# Antibody mutations against a PepSY-like domain

A tyrosine sits on a strand of the target, a PepSY-like domain-containing protein from Bacteroidota, with nonpolar residues and polar loops nearby. The binder is an antibody Fv.

Target: MKNEITLILVVFSMSYTQAQDVFTSKVPSVILNNFNLKYPKAKDVEWEKKGTNYQVEFELGWNKDHEIWYTPTGKIVKHKEDISKNKLPDKVQNVIKTNFKNYRVHDVERTSSHSYVVYKLDLNSLLNTDWDLVLDESGKILSKTRD

Starting Fv: VH: EVKLHQSGAELVNPGASVKISCKAPGYSFDLNLHEWVKQRPGHGLEWIGEIFTDFGAINYNEKFKDKATFTADTSSNTAYMQLSSLTSDDSAVYYCAKLGPTYWGQGTTVTVSS VL: DIELTQSPSSMYASLGERVTITCKASQDVGKFLNWFQQKPGKSPKTLIYHASKLEDGVPSRFSGSGSGQDYSLIISSLEFEDMGIYYCLQRYRYSHTFGGGTKLELK

Here is the predicted structure of the unmutated complex.
């Protein structure tokens, strides 16, 4: 009975560990080299294959979550990262100040790709509906949805 | 190599509409930015707009905001552009492109008859 | 809209020659500038993104540089297959805009 439970735990552990380790071992070396050179302090690193791209999730510093998508040749397709609200472009901050005066910016996620950068904001208010905003660097609102 | 496949050439009457498709086979559609570009002979390239499939956001060039309408069907990995109220100025080759990494469609020729 | 002025509008160059094409923006575009090549009868092909990053599959003889308002595409040693029209595009501010193009012909 202990051996059967141990075998089940080993199978689940090996399946979980083997899926992560095997997938990591299947990540092209150019991607791993580029990632490890750029993010030597990354923590909680998890790899997945997403269609033809390879996605990594990891943390840097003080609970800063990152997601990067790589091509098979090691080029970054997309990078999502948590940033502090004081790193928002001035034009984005001005739009919030002007159009959302009674809101607090809760979370900021920066998404960058080859040719674009956008900011996703969680806006909270005690009296009003919470909002998810997506804005570009110029402060243009691309998406506004209720939370 | 991954290539986008666009729908075929269109010959249409003035005032009509056309819908151009742009399919990205074997690729995750919901992680990409798609763009649409116009090229008239002798006029170079014009940016029509873009659709962010991640966010569902759409941005039109102000010049085309009343001309073009973008949609997408993620289940078929296909982006669409509808052009409305066609005039002779709309006769052009229309390209779609997927960014990051960038692949282009082969182009769709639209000819608006006189 | 941000205007992009490409120079020259057309040029002739010899095989093996170093070619430089410029793109001047009417305002700072923050390196959100791409370069494209279009051969006769073909779709555009992206060469350079984010001012200086080479797109996959593009020969290393192509390079890009610049910042602010001033950007350049460089072909270090011209090859026969490089004939065509070259465009810049800024993606910093909506509406995004193309340059007018530079026609490159072989002598």
């Amino acid at each position: 009975m202990k051996n059967e439970i141990t075998l089940i735990l080993v199978v689940f552990s090996m399946s979980y560990t083997q899926a992560q380790d095997v997938f990591t071992s299947k990540v092209p070396s150019v991607i791993l080299n580029n990632f490890n050179l750029k993010y030597p302090k990354a923590k909680d690193v998890e790899w997945e294959k997403k269609g033809t791209n390879y996605q990594v999730e990891f943390e840097l510093g003080w609970n800063k979550d990152h997601e990067i998508w790589y091509t098979p040749t090691g080029k970054i397709v997309k990078h999502k990262e948590d940033i502090s609200k004081n790193k928002l472009p001035d034009k984005v901050q001005n739009v919030i100040k002007t159009n959302f005066k009674n809101y607090r910016v809760h979370d900021v996620e920066r998404t960058s790709s080859h040719s674009y950068v956008v900011y996703k904001l969680d806006l909270n208010s005690l009296l009003n509906t919470d909002w998810d905003l997506v804005l570009d660097e110029s402060g243009k609102i691309l998406s506004k949805t209720r939370d | 190599e991954v290539k986008l496949h666009q729908s075929g050439a269109e010959l249409v009457n003035p005032g009509a509409s056309v819908k151009i498709s742009c399919k990205a086979p074997g690729y995750s559609f919901d992680l990409n930015l798609h763009e649409w570009v116009k090229q008239r002979p002798g006029h170079g390239l014009e940016w029509i707009g873009e659709i962010f499939t991640d966010f569902g956001a759409i941005n039109y060039n102000e010049k085309f905001k009343d001309k073009a309408t973008f949609t997408a069907d993620t289940s078929s990995n296909t982006a669409y552009m509808q052009l409305s109220s066609l005039t002779s100025d709309d006769s052009a080759v229309y390209y779609c492109a997927k960014l990051g990494p960038t692949y282009w469609g082969q182009g769709t020729t639209v000819t608006v008859s006189s | 809209d941000i205007e992009l002025t490409q120079s020259p509008s057309s040029m002739y160059a010899s095989l093996g020659e170093r070619v430089t094409i410029t793109c001047k923006a009417s305002q700072d575009v923050g390196k959100f500038l791409n370069w494209f090549q279009q051969k006769p009868g073909k779709s555009p092909k992206t060469l350079i993104y984010h001012a200086s990053k080479l797109e996959d599959g593009v020969p290393s003889r192509f390079s890009g540089s610049g910042s602010g308002q001033d950007y350049s595409l460089i072909i270090s040693s011209l090859e026969f297959e490089d004939m065509g029209i070259y465009y810049c595009l800024q993606r910093y501010r909506y509406s995004h805009t193309f340059g007018g193009g530079t026609k490159l012909e072989l002598k």

That tyrosine is target Y116. Numbering runs sequentially along each chain, and binder residues are marked heavy or light. All structures and binding effects here are computed rather than measured. Each variant is made from and compared with the reference, the best design so far.

## Heavy F55T

Problem: The starting Fv has no reliable pose, so its contacts are unknown. What happens when a CDR-H2 phenylalanine becomes a small, polar threonine?

Solution: Predicted binding is reduced. The variant also lacks a reliable pose, so no contacts explain the result.

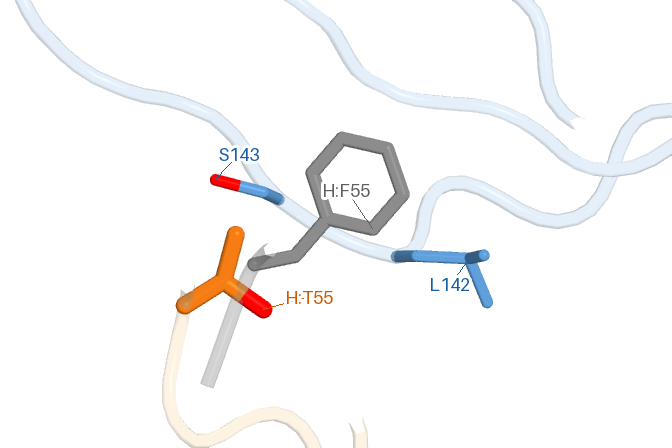
Heavy F55T near target L142 and S143, with the old side chain gray, the new one orange and target residues blue. Here and below, any dashes link polar atoms that lie close in one sampled model; only those that persist from model to model count as bonds in the text.

## Heavy L31R

Problem: How does a positive arginine fare in place of this CDR-H1 leucine, whose partners are unknown?

Solution: The calculation disfavors it. Placement remains uncertain, as does the cause.

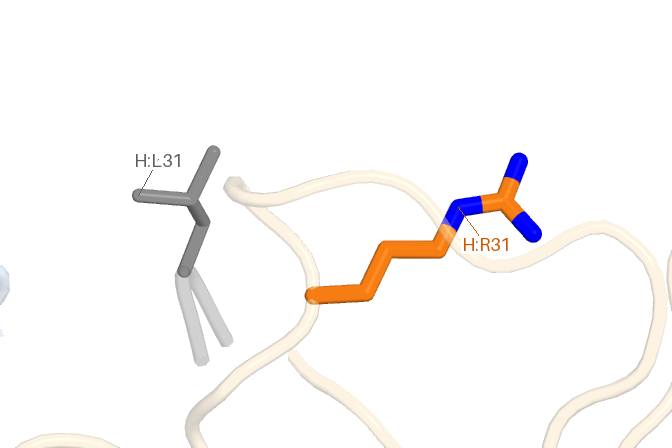
Heavy L31R, with no target residue close enough to draw.

## Light D56S + R91S

Problem: Serines replace charged residues in CDR-L2 and CDR-L3, neither with established contacts. What follows?

Solution: The variant is less likely to bind, by the model. No dependable complex emerges to show why.

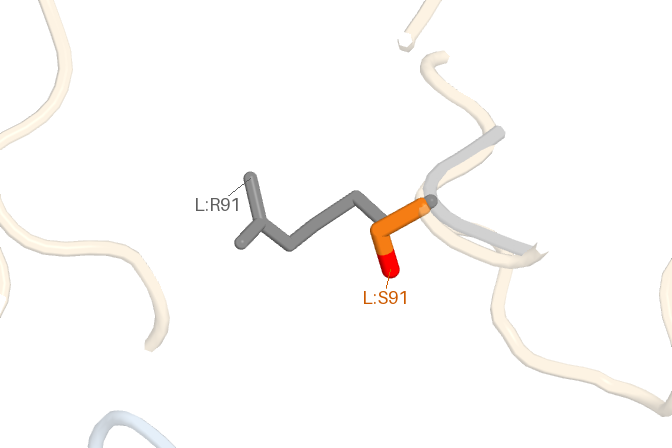
Light R91S, with no target residue within drawing distance.

## Heavy F52K + light F32Y

Problem: Of two phenylalanines with unknown partners, one becomes lysine and the other gains a hydroxyl. How does the pair compare?

Solution: It is inferior by the score. The pose stays unresolved, and neither mutation can be singled out.

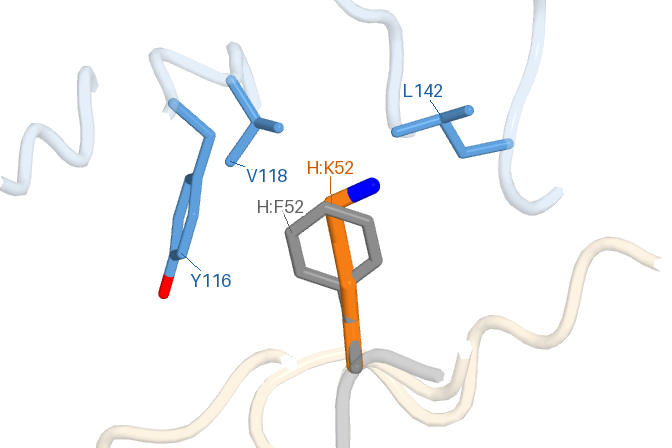
Heavy F52K with target Y116, V118 and L142.

## Heavy F52Y + F55H

Problem: Both CDR-H2 phenylalanines, still without defined contacts, become more polar rings. What is the effect?

Solution: This variant is predicted to bind more weakly, with no trustworthy pose to interpret. The starting Fv remains the reference.

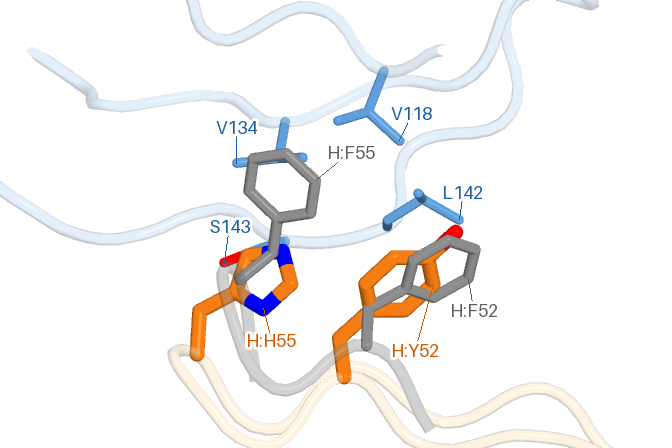
Heavy F52Y + F55H with target V118, V134, L142 and S143.

## Heavy D30E

Problem: A CDR-H1 aspartate with no assignable contacts grows by one methylene and keeps its charge. Does that matter?

Solution: Predicted binding is greatly improved, and this variant becomes the reference. The Fv now takes a defined pose, with heavy E30 resting against target W69 and hydrogen-bonding through its backbone to target K78. The extra reach may help it meet the tryptophan ring.

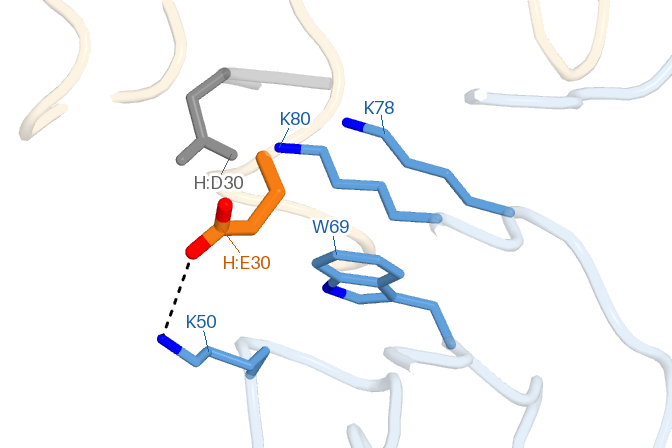
Heavy D30E with target K50, W69, K78 and K80.

## Heavy L31Q

Problem: Heavy L31 lies against target K78. What does a polar glutamine do here?

Solution: The calculation strongly disfavors it. The pose shifts, and heavy Q31 meets target W69 while its backbone bonds to K78. Contacts form around CDR-H2, but the light chain loses contacts with target S115, S138 and K140. Leucine may help hold an orientation that suits both chains.

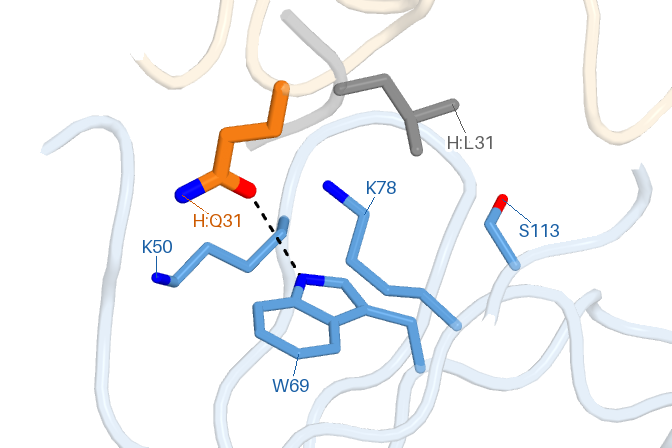
Heavy L31Q with target K50, W69, K78 and S113.

## Heavy F55M + T102L

Problem: Heavy F55 contacts target V134, while heavy T102 in CDR-H3 grazes H114 and S115. How do methionine and leucine compare?

Solution: The variant is far less likely to bind, by the model, and its pose becomes uncertain. Flexible methionine may replace the flat ring poorly, though the leucine could also be responsible.

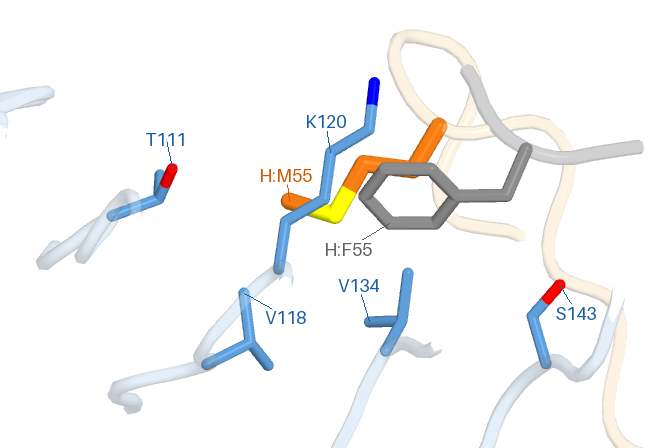
Heavy F55M with target T111, V118, K120, V134 and S143.

## Heavy F55L + G100L

Problem: Heavy F55 touches target V134, and heavy G100 in CDR-H3 shares a backbone-to-backbone hydrogen bond with target H114. What if both become leucine?

Solution: Predicted binding is sharply reduced, and no reliable pose remains. A side chain at heavy 100 may crowd the close backbone approach, but that effect cannot be separated from losing the ring.

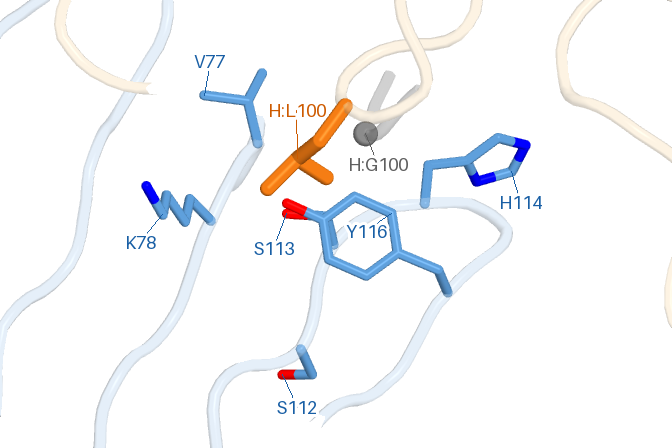
Heavy G100L overlaid on the reference pose, near target S113, H114 and Y116.

## Light F32Y + R93G

Problem: Light F32 in CDR-L1 rests on target E137 and S138, and light R93 in CDR-L3 brushes K140. What comes of adding a hydroxyl and removing a side chain?

Solution: The pair is far inferior by the score. Light Y32 keeps its packing and hydrogen-bonds to target E137, and heavy E50 gains a salt bridge to K140. However, light R91 loses its backbone bond to target K140, and light Y94 leaves L142. Glycine may loosen CDR-L3, although light F32Y has now appeared in two disfavored variants.

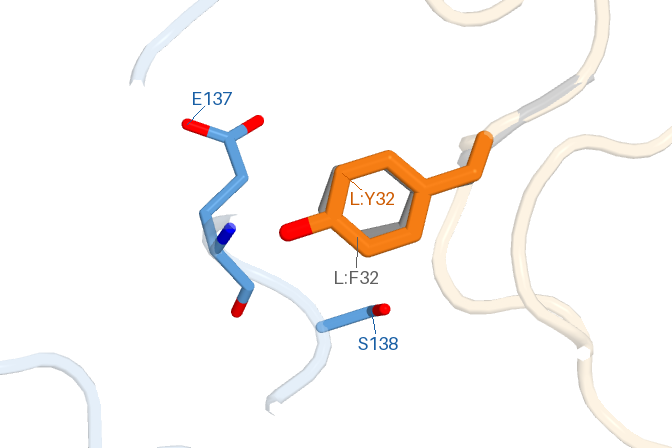
Light F32Y with target E137 and S138.

## Heavy S28T + F29D

Problem: In CDR-H1, heavy S28 skims target K50 and N53, while heavy F29 has no lasting partner. How do threonine and aspartate fare?

Solution: The variant is predicted to bind more tightly and becomes the reference. Heavy D29 hydrogen-bonds to target N53, which heavy T28 only brushes. Heavy F52 and F55 gain packing on target V118 and K120, respectively. Trading an unengaged ring for a hydrogen-bond acceptor plausibly helps, though neither mutation is tested alone.

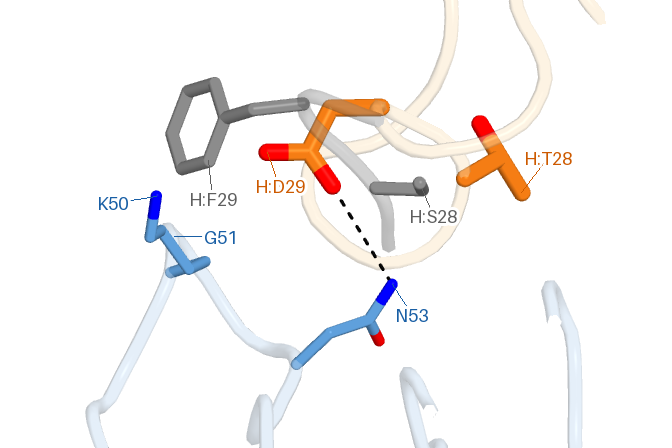
Heavy S28T + F29D with target K50, G51 and N53.

## Heavy P101F + light R91N

Problem: Heavy P101 lightly touches target H114, and the backbone of light R91 bonds to target K140. What happens when both CDR3 loops change?

Solution: The calculation heavily disfavors the pair. In a shifted pose, heavy F101 finds no stable partner, and light N91 bonds to the backbone of target S115. Heavy F55 trades target V118 and K120 for L142. Proline's rigidity, arginine's reach or both may support the reference arrangement.

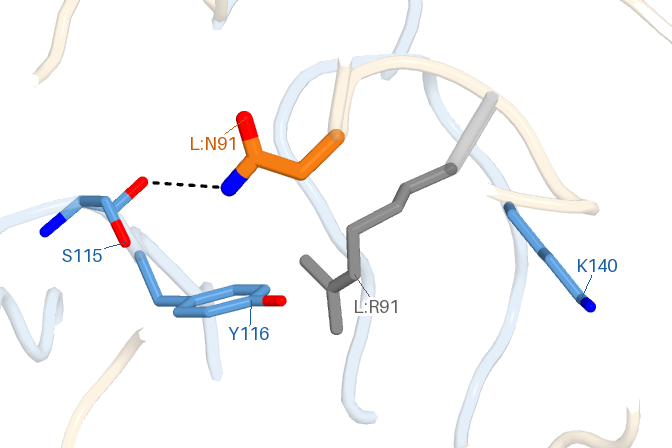
Light R91N with target S115, Y116 and K140.

## Heavy D54T + light Y92Q

Problem: Heavy D54 in CDR-H2 forms a salt bridge with target K78. Light Y92 lies against target S138 and bonds to it through its own backbone. What do threonine and glutamine bring?

Solution: Predicted binding is reduced. Light Q92 adds hydrogen bonds to target K91 and the S138 backbone, but heavy T54 has no steady contact, and heavy F52 and F55 lose some packing. Losing the charge pair may outweigh the added bonds.

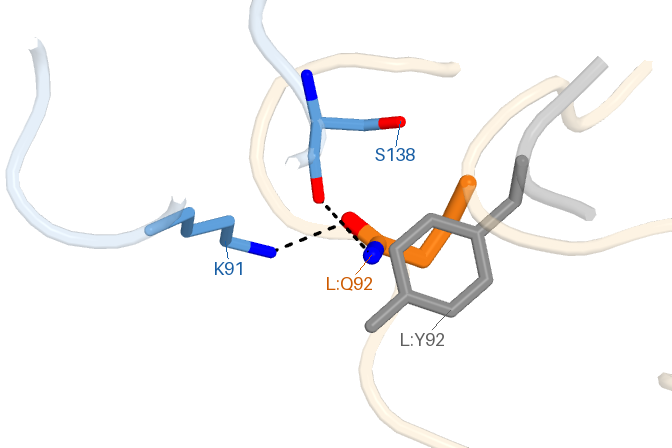
Light Y92Q with target K91 and S138.

## Heavy E30D + A57S

Problem: In this reference, heavy E30 only grazes target V77 and K78, as heavy A57 does L142 and S143. What follows from shortening the acid and adding a hydroxyl?

Solution: Predicted binding is essentially unchanged, so the reference stays. Heavy D30 makes only faint contacts, while heavy S57 settles against target L142. Glutamate's length may matter less beside heavy T28 and D29, or serine may offset its loss.

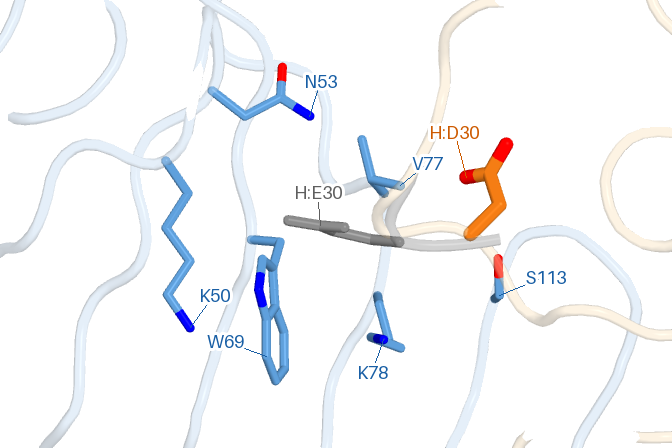
Heavy E30D with target W69, V77, K78 and S113.

## Heavy N32M + F52W

Problem: Heavy N32 in CDR-H1 has no consistent contact, while heavy F52 lies across target Y116, V118 and L142. How do larger hydrophobic side chains fare?

Solution: The variant is superior by the score and becomes the reference. Heavy M32 packs against target T111 and Y116, and its backbone bonds to Y116. Heavy W52 keeps the phenylalanine's partners, while light Y92 loses its backbone bond to target S138. Together, the mutations probably cover the strand surface more fully.

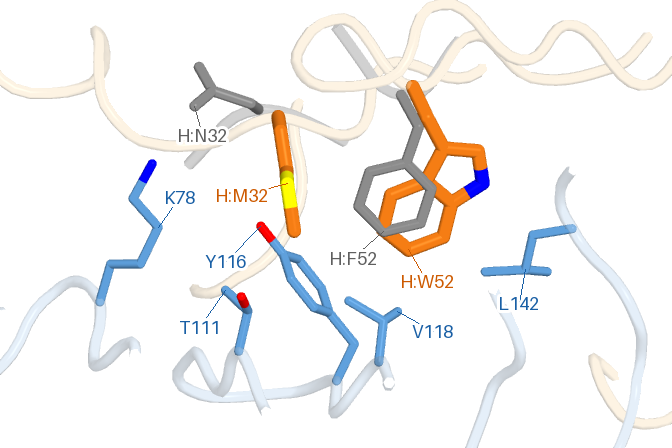
Heavy N32M + F52W with target T111, Y116, V118 and L142.

## What the target wants

The best design overall carries heavy S28T + F29D + D30E + N32M + F52W and the original light chain. Its interface is confidently modelled, and predicted binding is greatly improved over the start.

Final Fv: VH: EVKLHQSGAELVNPGASVKISCKAPGYTDELMLHEWVKQRPGHGLEWIGEIWTDFGAINYNEKFKDKATFTADTSSNTAYMQLSSLTSDDSAVYYCAKLGPTYWGQGTTVTVSS VL: DIELTQSPSSMYASLGERVTITCKASQDVGKFLNWFQQKPGKSPKTLIYHASKLEDGVPSRFSGSGSGQDYSLIISSLEFEDMGIYYCLQRYRYSHTFGGGTKLELK

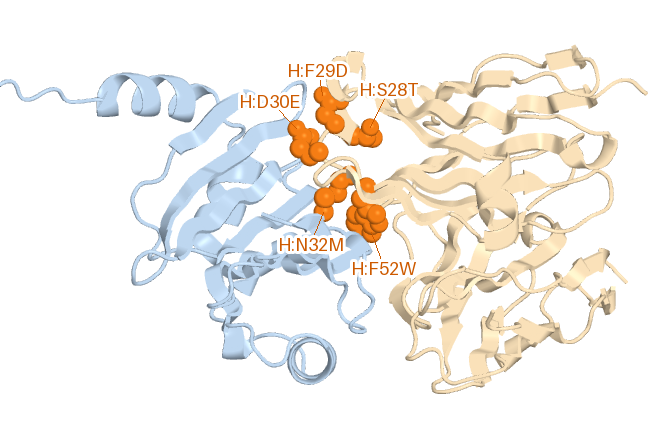
The final complex, with the target pale blue, the binder pale orange and the mutated side chains as orange spheres.

The predictions favor large hydrophobic side chains over the target's strands: heavy M32, L33 and W52 around Y116, and heavy F55 against V134, L142 and S143. Nearby, they favor acids at heavy 29, 30 and 54, facing target N53, W69 and K78, with leucine at heavy 31 against V77.

The target's loops are best matched in the model by compact heavy G100 and P101 beside S113 to S115, and by light F32 and the original CDR-L3 along E137, S138 and K140. Light D56 adds a salt bridge to target K75.

The calculations argue most directly against arginine or glutamine at heavy 31 and threonine at heavy 55. Paired mutations also caution against bulk at heavy 100 to 102, removing the heavy D54 charge and altering light 91 to 93. Extra hydrogen bonds do not reliably improve predicted binding when established contacts are lost along the way.